# Fitting a minibinder to the terminase small subunit

A tyrosine on a helix of the terminase small subunit offers a binder two kinds of grip: a ring to lean against and a hydroxyl for hydrogen bonding. A 72-residue minibinder lays its first helix across this residue and the charged surface nearby. All structures and outcomes described here are computational predictions about the interface, not measurements.

Target sequence: MSEEYSERFDQLRKNRVEVSYHKYGPARKNYKTGNVQALPSMERCIEKYNSTGNTEYLVDAANYLMFEFMYPQHPKAHFKATDSKDSAGIVGISVKEMEDLKNEQY

Starting binder: NSSGMSPEELAELADRINRVELDVFDAESIYQSALRKEKKGGATPEEVEKARSAFENFQQELSELRAAQAQA

Predicted starting complex, target first:
């Protein structure tokens, strides 16, 4: 569903990663040890978006979230999917029921 | 007018200040990290100097932009 995904947003994020590399060096070097924290920078970007309406700050905030995902600082950091086939979704139906409904739309 | 900025020029100045404030925050964090790593042998003098230079350059740019804004 192309309306649920923005190729433009992804390209802008990649461009801004290159800008960050030139300004500050590799993200790995900055964030891997935890001495520089990406989440405070992300929060400042959200504040600038809220005050200005400039969506460039949303692009930068997304990149800081990506850096924290790649080099997480939380001591219990892990990835675990929390949805299951039984998880509730729109109008109280499960994820499985939602997928079944989508397949019937054909 | 020699002392006036157009509304568009004032908006561009404000945009620039907002961006550079973020650059200063990030550059300061990176510089402080490089200093801590240097004490432990984890950063070279070159890495520390690059981080210092970037932080100082952004600080200077912010100072200049704020001075321009104050004169507007």
């Amino acid at each position: 569903m192309s309306e649920e995904y923005s190729e433009r947003f992804d390209q802008l994020r990649k461009n801004r990663v290159e800008v960050s590399y030139h300004k500050y060096g590799p993200a790995r070097k900055n964030y891997k040890t935890g001495n520089v924290q990406a989440l405070p920078s992300m929060e400042r970007c959200i504040e600038k978006y809220n005050s200005t309406g400039n969506t460039e700050y949303l692009v930068d905030a997304a990149n800081y979230l990506m850096f924290e995902f790649m080099y997480p600082q939380h001591p219990k950091a892990h990835f675990k999917a929390t949805d299951s086939k039984d998880s509730a979704g729109i109008v109280g139906i499960s994820v499985k029921e939602m997928e079944d409904l989508k397949n019937e739309q054909y | 007018n020699s002392s006036g900025m157009s509304p568009e020029e004032l908006a561009e100045l404000a945009d620039r200040i907002n961006r550079v404030e973020l650059d200063v925050f990030d550059a300061e964090s990176i510089y402080q990290s490089a200093l801590r790593k240097e004490k432990k042998g984890g950063a070279t003098p070159e890495e520390v100097e690059k981080a210092r230079s970037a932080f100082e350059n952004f600080q200077q740019e912010l100072s200049e932009l704020r001075a321009a804004q104050a004169q507007a």

That tyrosine, Tyr24, initially meets the binder's Asp23, Asp26 and Ile30. Each trial changes the binder, starting from the best design so far, and is judged against that design.

## Trial 1: glutamate 21 to glutamine

This change is predicted to be neutral. The salt bridge to target Lys48 becomes a hydrogen bond with some packing, while contacts around target Asn30 and Asn35 rearrange. The charge appears dispensable, but Glu21 stays.

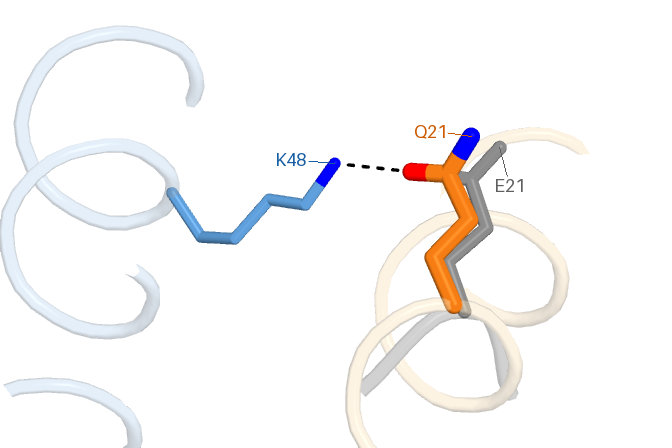
Glutamate 21 to glutamine beside Lys48, with the old side chain gray, the new one orange and target residues blue. Here and below, any dashes link polar atoms that lie close in one sampled model; the text counts only contacts that most of the models share.

## Trial 2: isoleucine 30 to valine

Valine leaves predicted binding about the same. One carbon shorter, it still touches target Tyr24 but no longer reaches Asn30 or Val36, suggesting that those two contacts add little. Ile30 is retained.

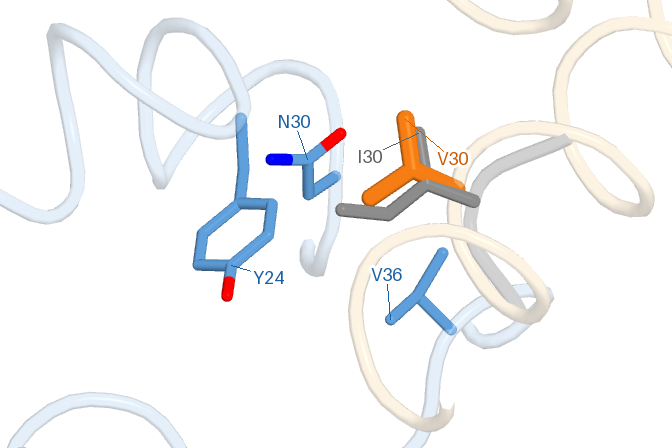
Isoleucine 30 to valine, with target Tyr24, Asn30 and Val36.

## Trial 3: leucine 22 to tryptophan

The result is a large predicted loss. Leucine nestles among target Arg44, Lys48 and Tyr57, whereas the tryptophan variant cannot be placed reliably on the target. The double ring is probably too bulky for this niche.

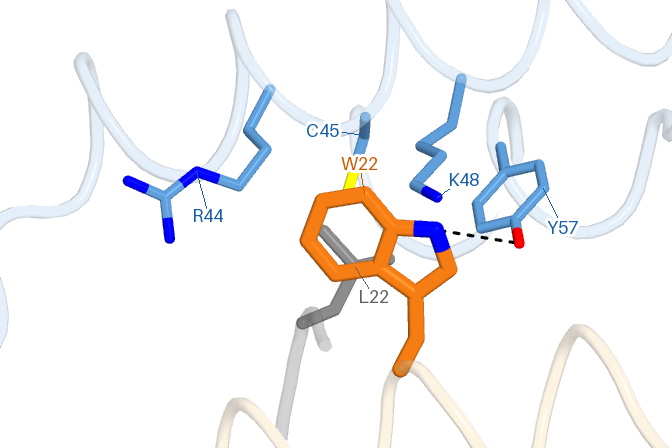
Leucine 22 to tryptophan, with target Arg44, Cys45, Lys48 and Tyr57.

## Trial 4: serine 29 to glutamine

With glutamine, the modelled interface improves. Serine only grazes target Val36, while glutamine rests against it and hydrogen bonds to the backbone of target Gln37. The extra length seems to close a gap, and the change is carried forward.

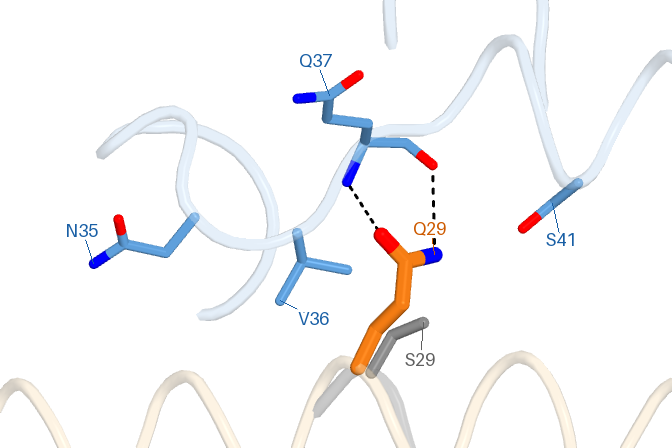
Serine 29 to glutamine, with target Asn35, Val36, Gln37 and Ser41.

## Trial 5: asparagine 18 to tryptophan

This variant is predicted to bind far worse. Asparagine lies against target Lys48 and hydrogen bonds to it. Tryptophan holds Lys48 through a backbone hydrogen bond and spreads onto target Ser51 and Thr52, but binder Leu22 loses target Tyr57. The added surface may come at the expense of a more valuable fit nearby.

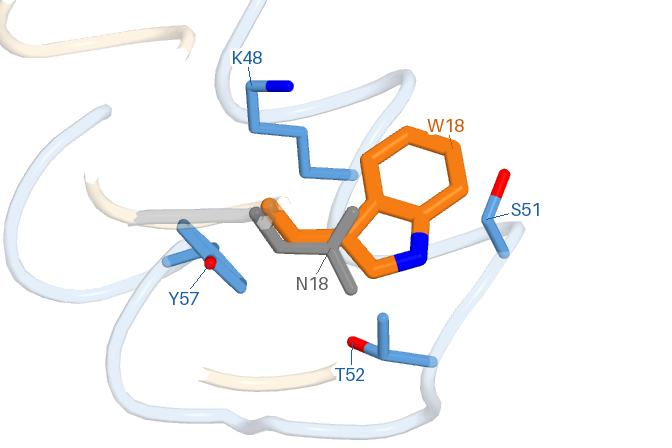
Asparagine 18 to tryptophan, with target Lys48, Ser51, Thr52 and Tyr57.

## Trial 6: phenylalanine 25 to tyrosine, isoleucine 30 to serine, arginine 36 to serine

Together these changes are predicted to weaken binding. On the binder, Tyr25 keeps phenylalanine's partners, Ser30 trades nonpolar packing for a hydrogen bond to target Asn30, and Ser36 gives up a hydrogen bond to the backbone of target Asn35. Lost packing is a plausible cause, though no single change can be blamed.

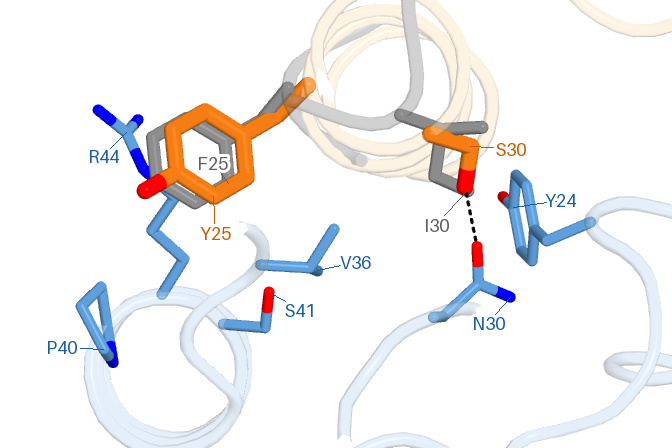
Phenylalanine 25 to tyrosine and isoleucine 30 to serine, with target Tyr24, Asn30, Pro40 and Arg44.

## Trial 7: arginine 19 to glutamate

Reversing this charge is predicted to be strongly deleterious. Although close to the target's positive Arg16 and Lys23, arginine forms salt bridges with Glu56 and Asp60 and leans on Tyr57. Glutamate pairs only with Lys23, apparently a poor exchange.

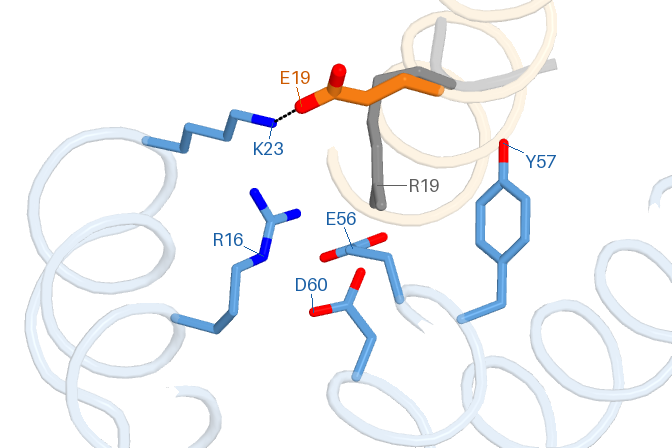
Arginine 19 to glutamate, with target Lys23, Glu56, Tyr57 and Asp60.

## Trial 8: phenylalanine 25 to methionine

The modelled interface deteriorates sharply. Both side chains touch target Pro40, Ser41 and Arg44, so the contacts do not explain the loss. A rigid, flat ring may cover this patch better than a flexible chain.

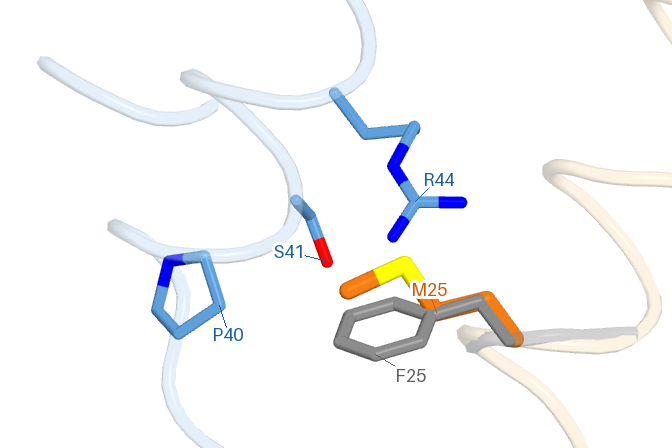
Phenylalanine 25 to methionine, with target Pro40, Ser41 and Arg44.

## Trial 9: asparagine 18 to aspartate, arginine 19 to aspartate, arginine 36 to glutamate

A large predicted loss follows. Binder Asp18 gains a salt bridge to target Lys48, but Glu36 lets go of target Asn35, and Asp19 forfeits arginine's salt bridges while bringing negative charge near target Glu56. This echoes trial 7, although the three effects cannot be separated.

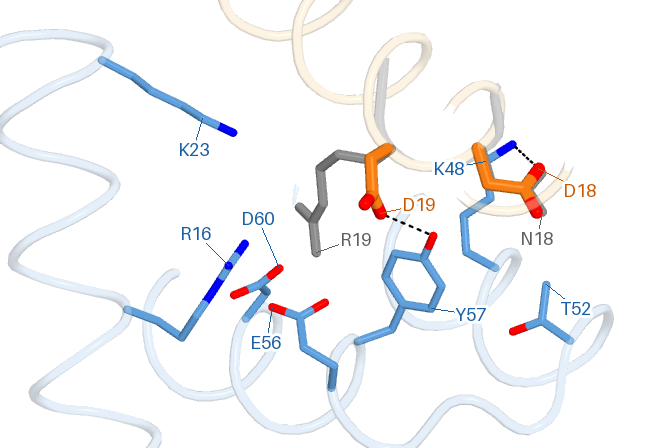
Asparagine 18 and arginine 19 to aspartate, with target Lys48, Glu56, Tyr57 and Asp60.

## Trial 10: asparagine 18 to glutamine

The longer amide is predicted to weaken binding. It keeps the hydrogen bond to target Lys48 and reaches Thr52, and binder Arg19 gains a backbone hydrogen bond to target Tyr57. However, binder Leu22 slips off Lys48. As with tryptophan, a larger residue here seems to disturb the leucine.

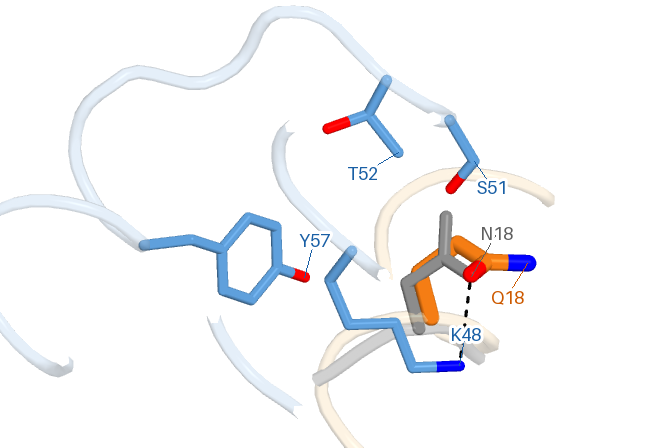
Asparagine 18 to glutamine, with target Lys48, Ser51, Thr52 and Tyr57.

## Trial 11: phenylalanine 58 to valine

With valine, the design is predicted to bind worse. Phenylalanine, on the binder's second helix, just brushes target Tyr24, and valine makes no lasting contact. So faint a touch hardly explains the loss, and the ring may also support the binder's own fold.

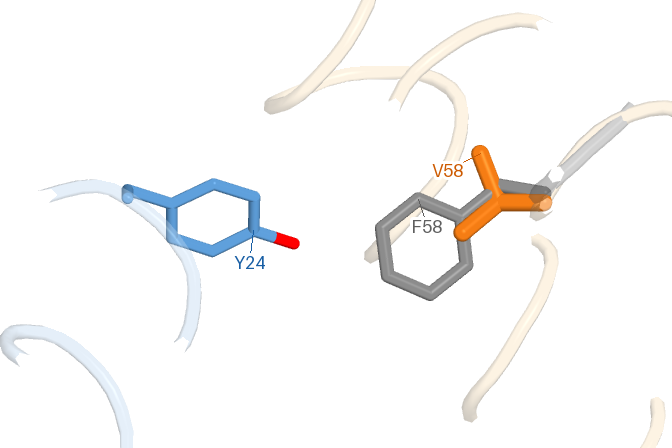
Phenylalanine 58 to valine, with target Tyr24.

## Trial 12: lysine 37 to glutamine

Here there is a predicted gain. Lysine's hydrogen bond to the backbone of target Lys29 gives way to packing against target Thr33, and binder Arg36 loses its hydrogen bond to target Asn35. Removing a positive charge near Lys29 may outweigh both lost bonds. The change joins the best design so far.

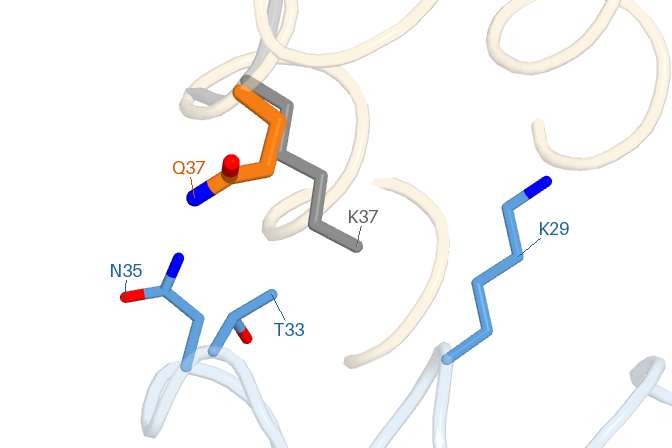
Lysine 37 to glutamine, with target Lys29, Thr33 and Asn35.

## Trial 13: aspartate 23 to phenylalanine, serine 33 to methionine, glutamine 37 to tyrosine

This combination is predicted to weaken binding greatly, and it yields no trustworthy bound arrangement. Beforehand, binder Ser33 and Gln37 contact target Thr33, while Asp23 forms a salt bridge with target Lys23 and hydrogen bonds with Tyr24. Losing that polar anchor is a likely cause, but it is not tested alone.

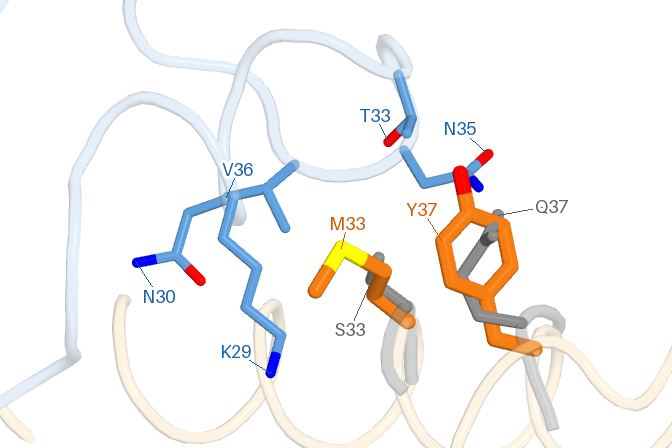
Serine 33 to methionine and glutamine 37 to tyrosine, with target Lys29, Thr33 and Asn35.

## Trial 14: leucine 22 to aspartate, aspartate 23 to isoleucine, phenylalanine 25 to isoleucine

The set is predicted to be highly deleterious, leaving the binder's placement uncertain. A charge replaces the leucine against target Tyr57, a hydrocarbon replaces the partner of target Lys23, and the ring over target Pro40 disappears. Any of these mismatches could contribute.

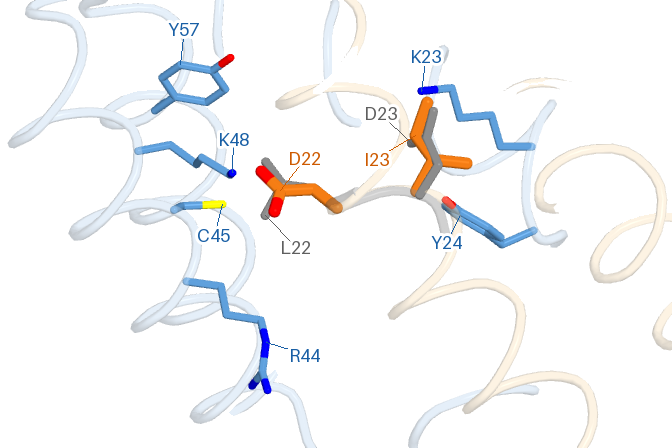
Leucine 22 to aspartate and aspartate 23 to isoleucine, overlaid on the earlier design's pose, with target Lys23, Tyr24, Lys48 and Tyr57.

## Trial 15: glutamine 37 to leucine, lysine 50 to glutamine, alanine 54 to leucine

These changes are predicted to strengthen binding, and all are kept. Binder Leu54 reaches target Tyr24, which alanine does not, and binder Ser33 settles against target Asn35. Leu37 merely skims target Thr33 and Asn35, and position 50 has no stable contact before or after. Added cover for Tyr24 is an attractive explanation, but the credit belongs to the group.

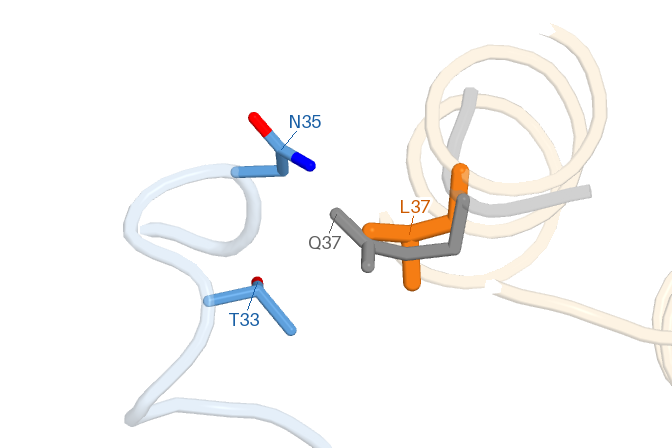
Glutamine 37 to leucine, with target Thr33 and Asn35.

## Trial 16: asparagine 18 to alanine, leucine 22 to tryptophan, alanine 27 to isoleucine

The variant is predicted to bind far worse, and no dependable complex emerges. It removes the amide that hydrogen bonds to target Lys48 and adds bulk beside target Tyr24. Tryptophan at position 22 could alone account for the result, given trial 3.

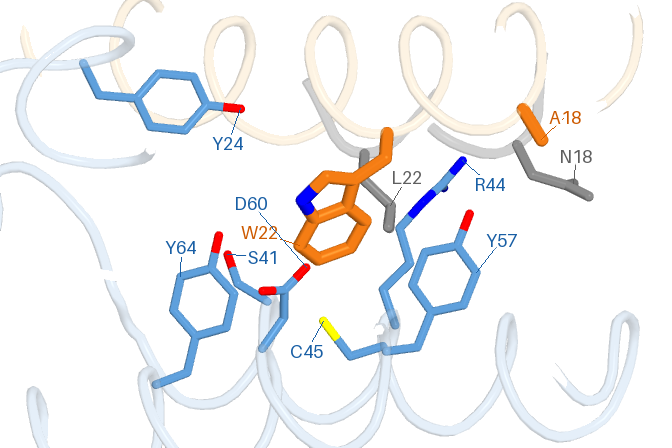
Leucine 22 to tryptophan and asparagine 18 to alanine, with target Arg44, Cys45 and Tyr57.

## The resulting design

The best design overall comes from trial 15 and is predicted to bind far better than the start, with a confidently modelled interface. Its new residues are Gln29, Leu37, Gln50 and Leu54.

Final binder: NSSGMSPEELAELADRINRVELDVFDAEQIYQSALRLEKKGGATPEEVEQARSLFENFQQELSELRAAQAQA

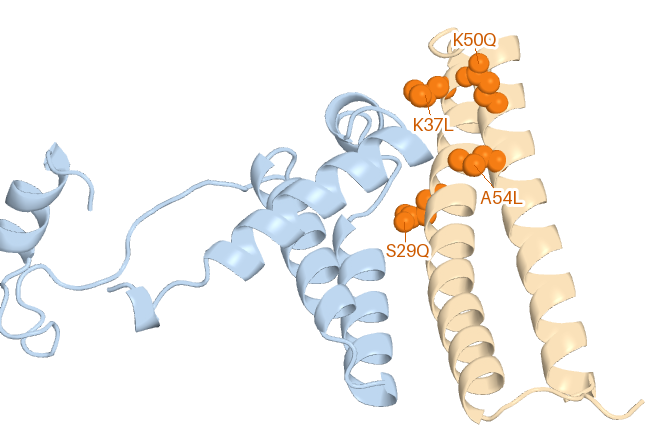
The final complex, with the target pale blue, the binder pale orange and side chains that differ from the start as orange spheres.

## What this target wants

The predictions favor preserving the core of the binder's first helix: a compact amide at 18, arginine at 19 for target Glu56 and Asp60, leucine at 22 against target Tyr57, and phenylalanine at 25 over target Pro40. Binder Asp23 and Asp26 supply polar contacts around target Tyr24, though neither is tested alone.

Around that core, they favor glutamine at 29 to reach the target backbone, an uncharged residue at 37, phenylalanine at 58 and, less certainly, leucine at 54 beside Tyr24. Positions 21 and 30 tolerate conservative changes. The predictions argue against extra bulk at 18 or 22, negative charge at 19, and removing the rings at 25 or 58.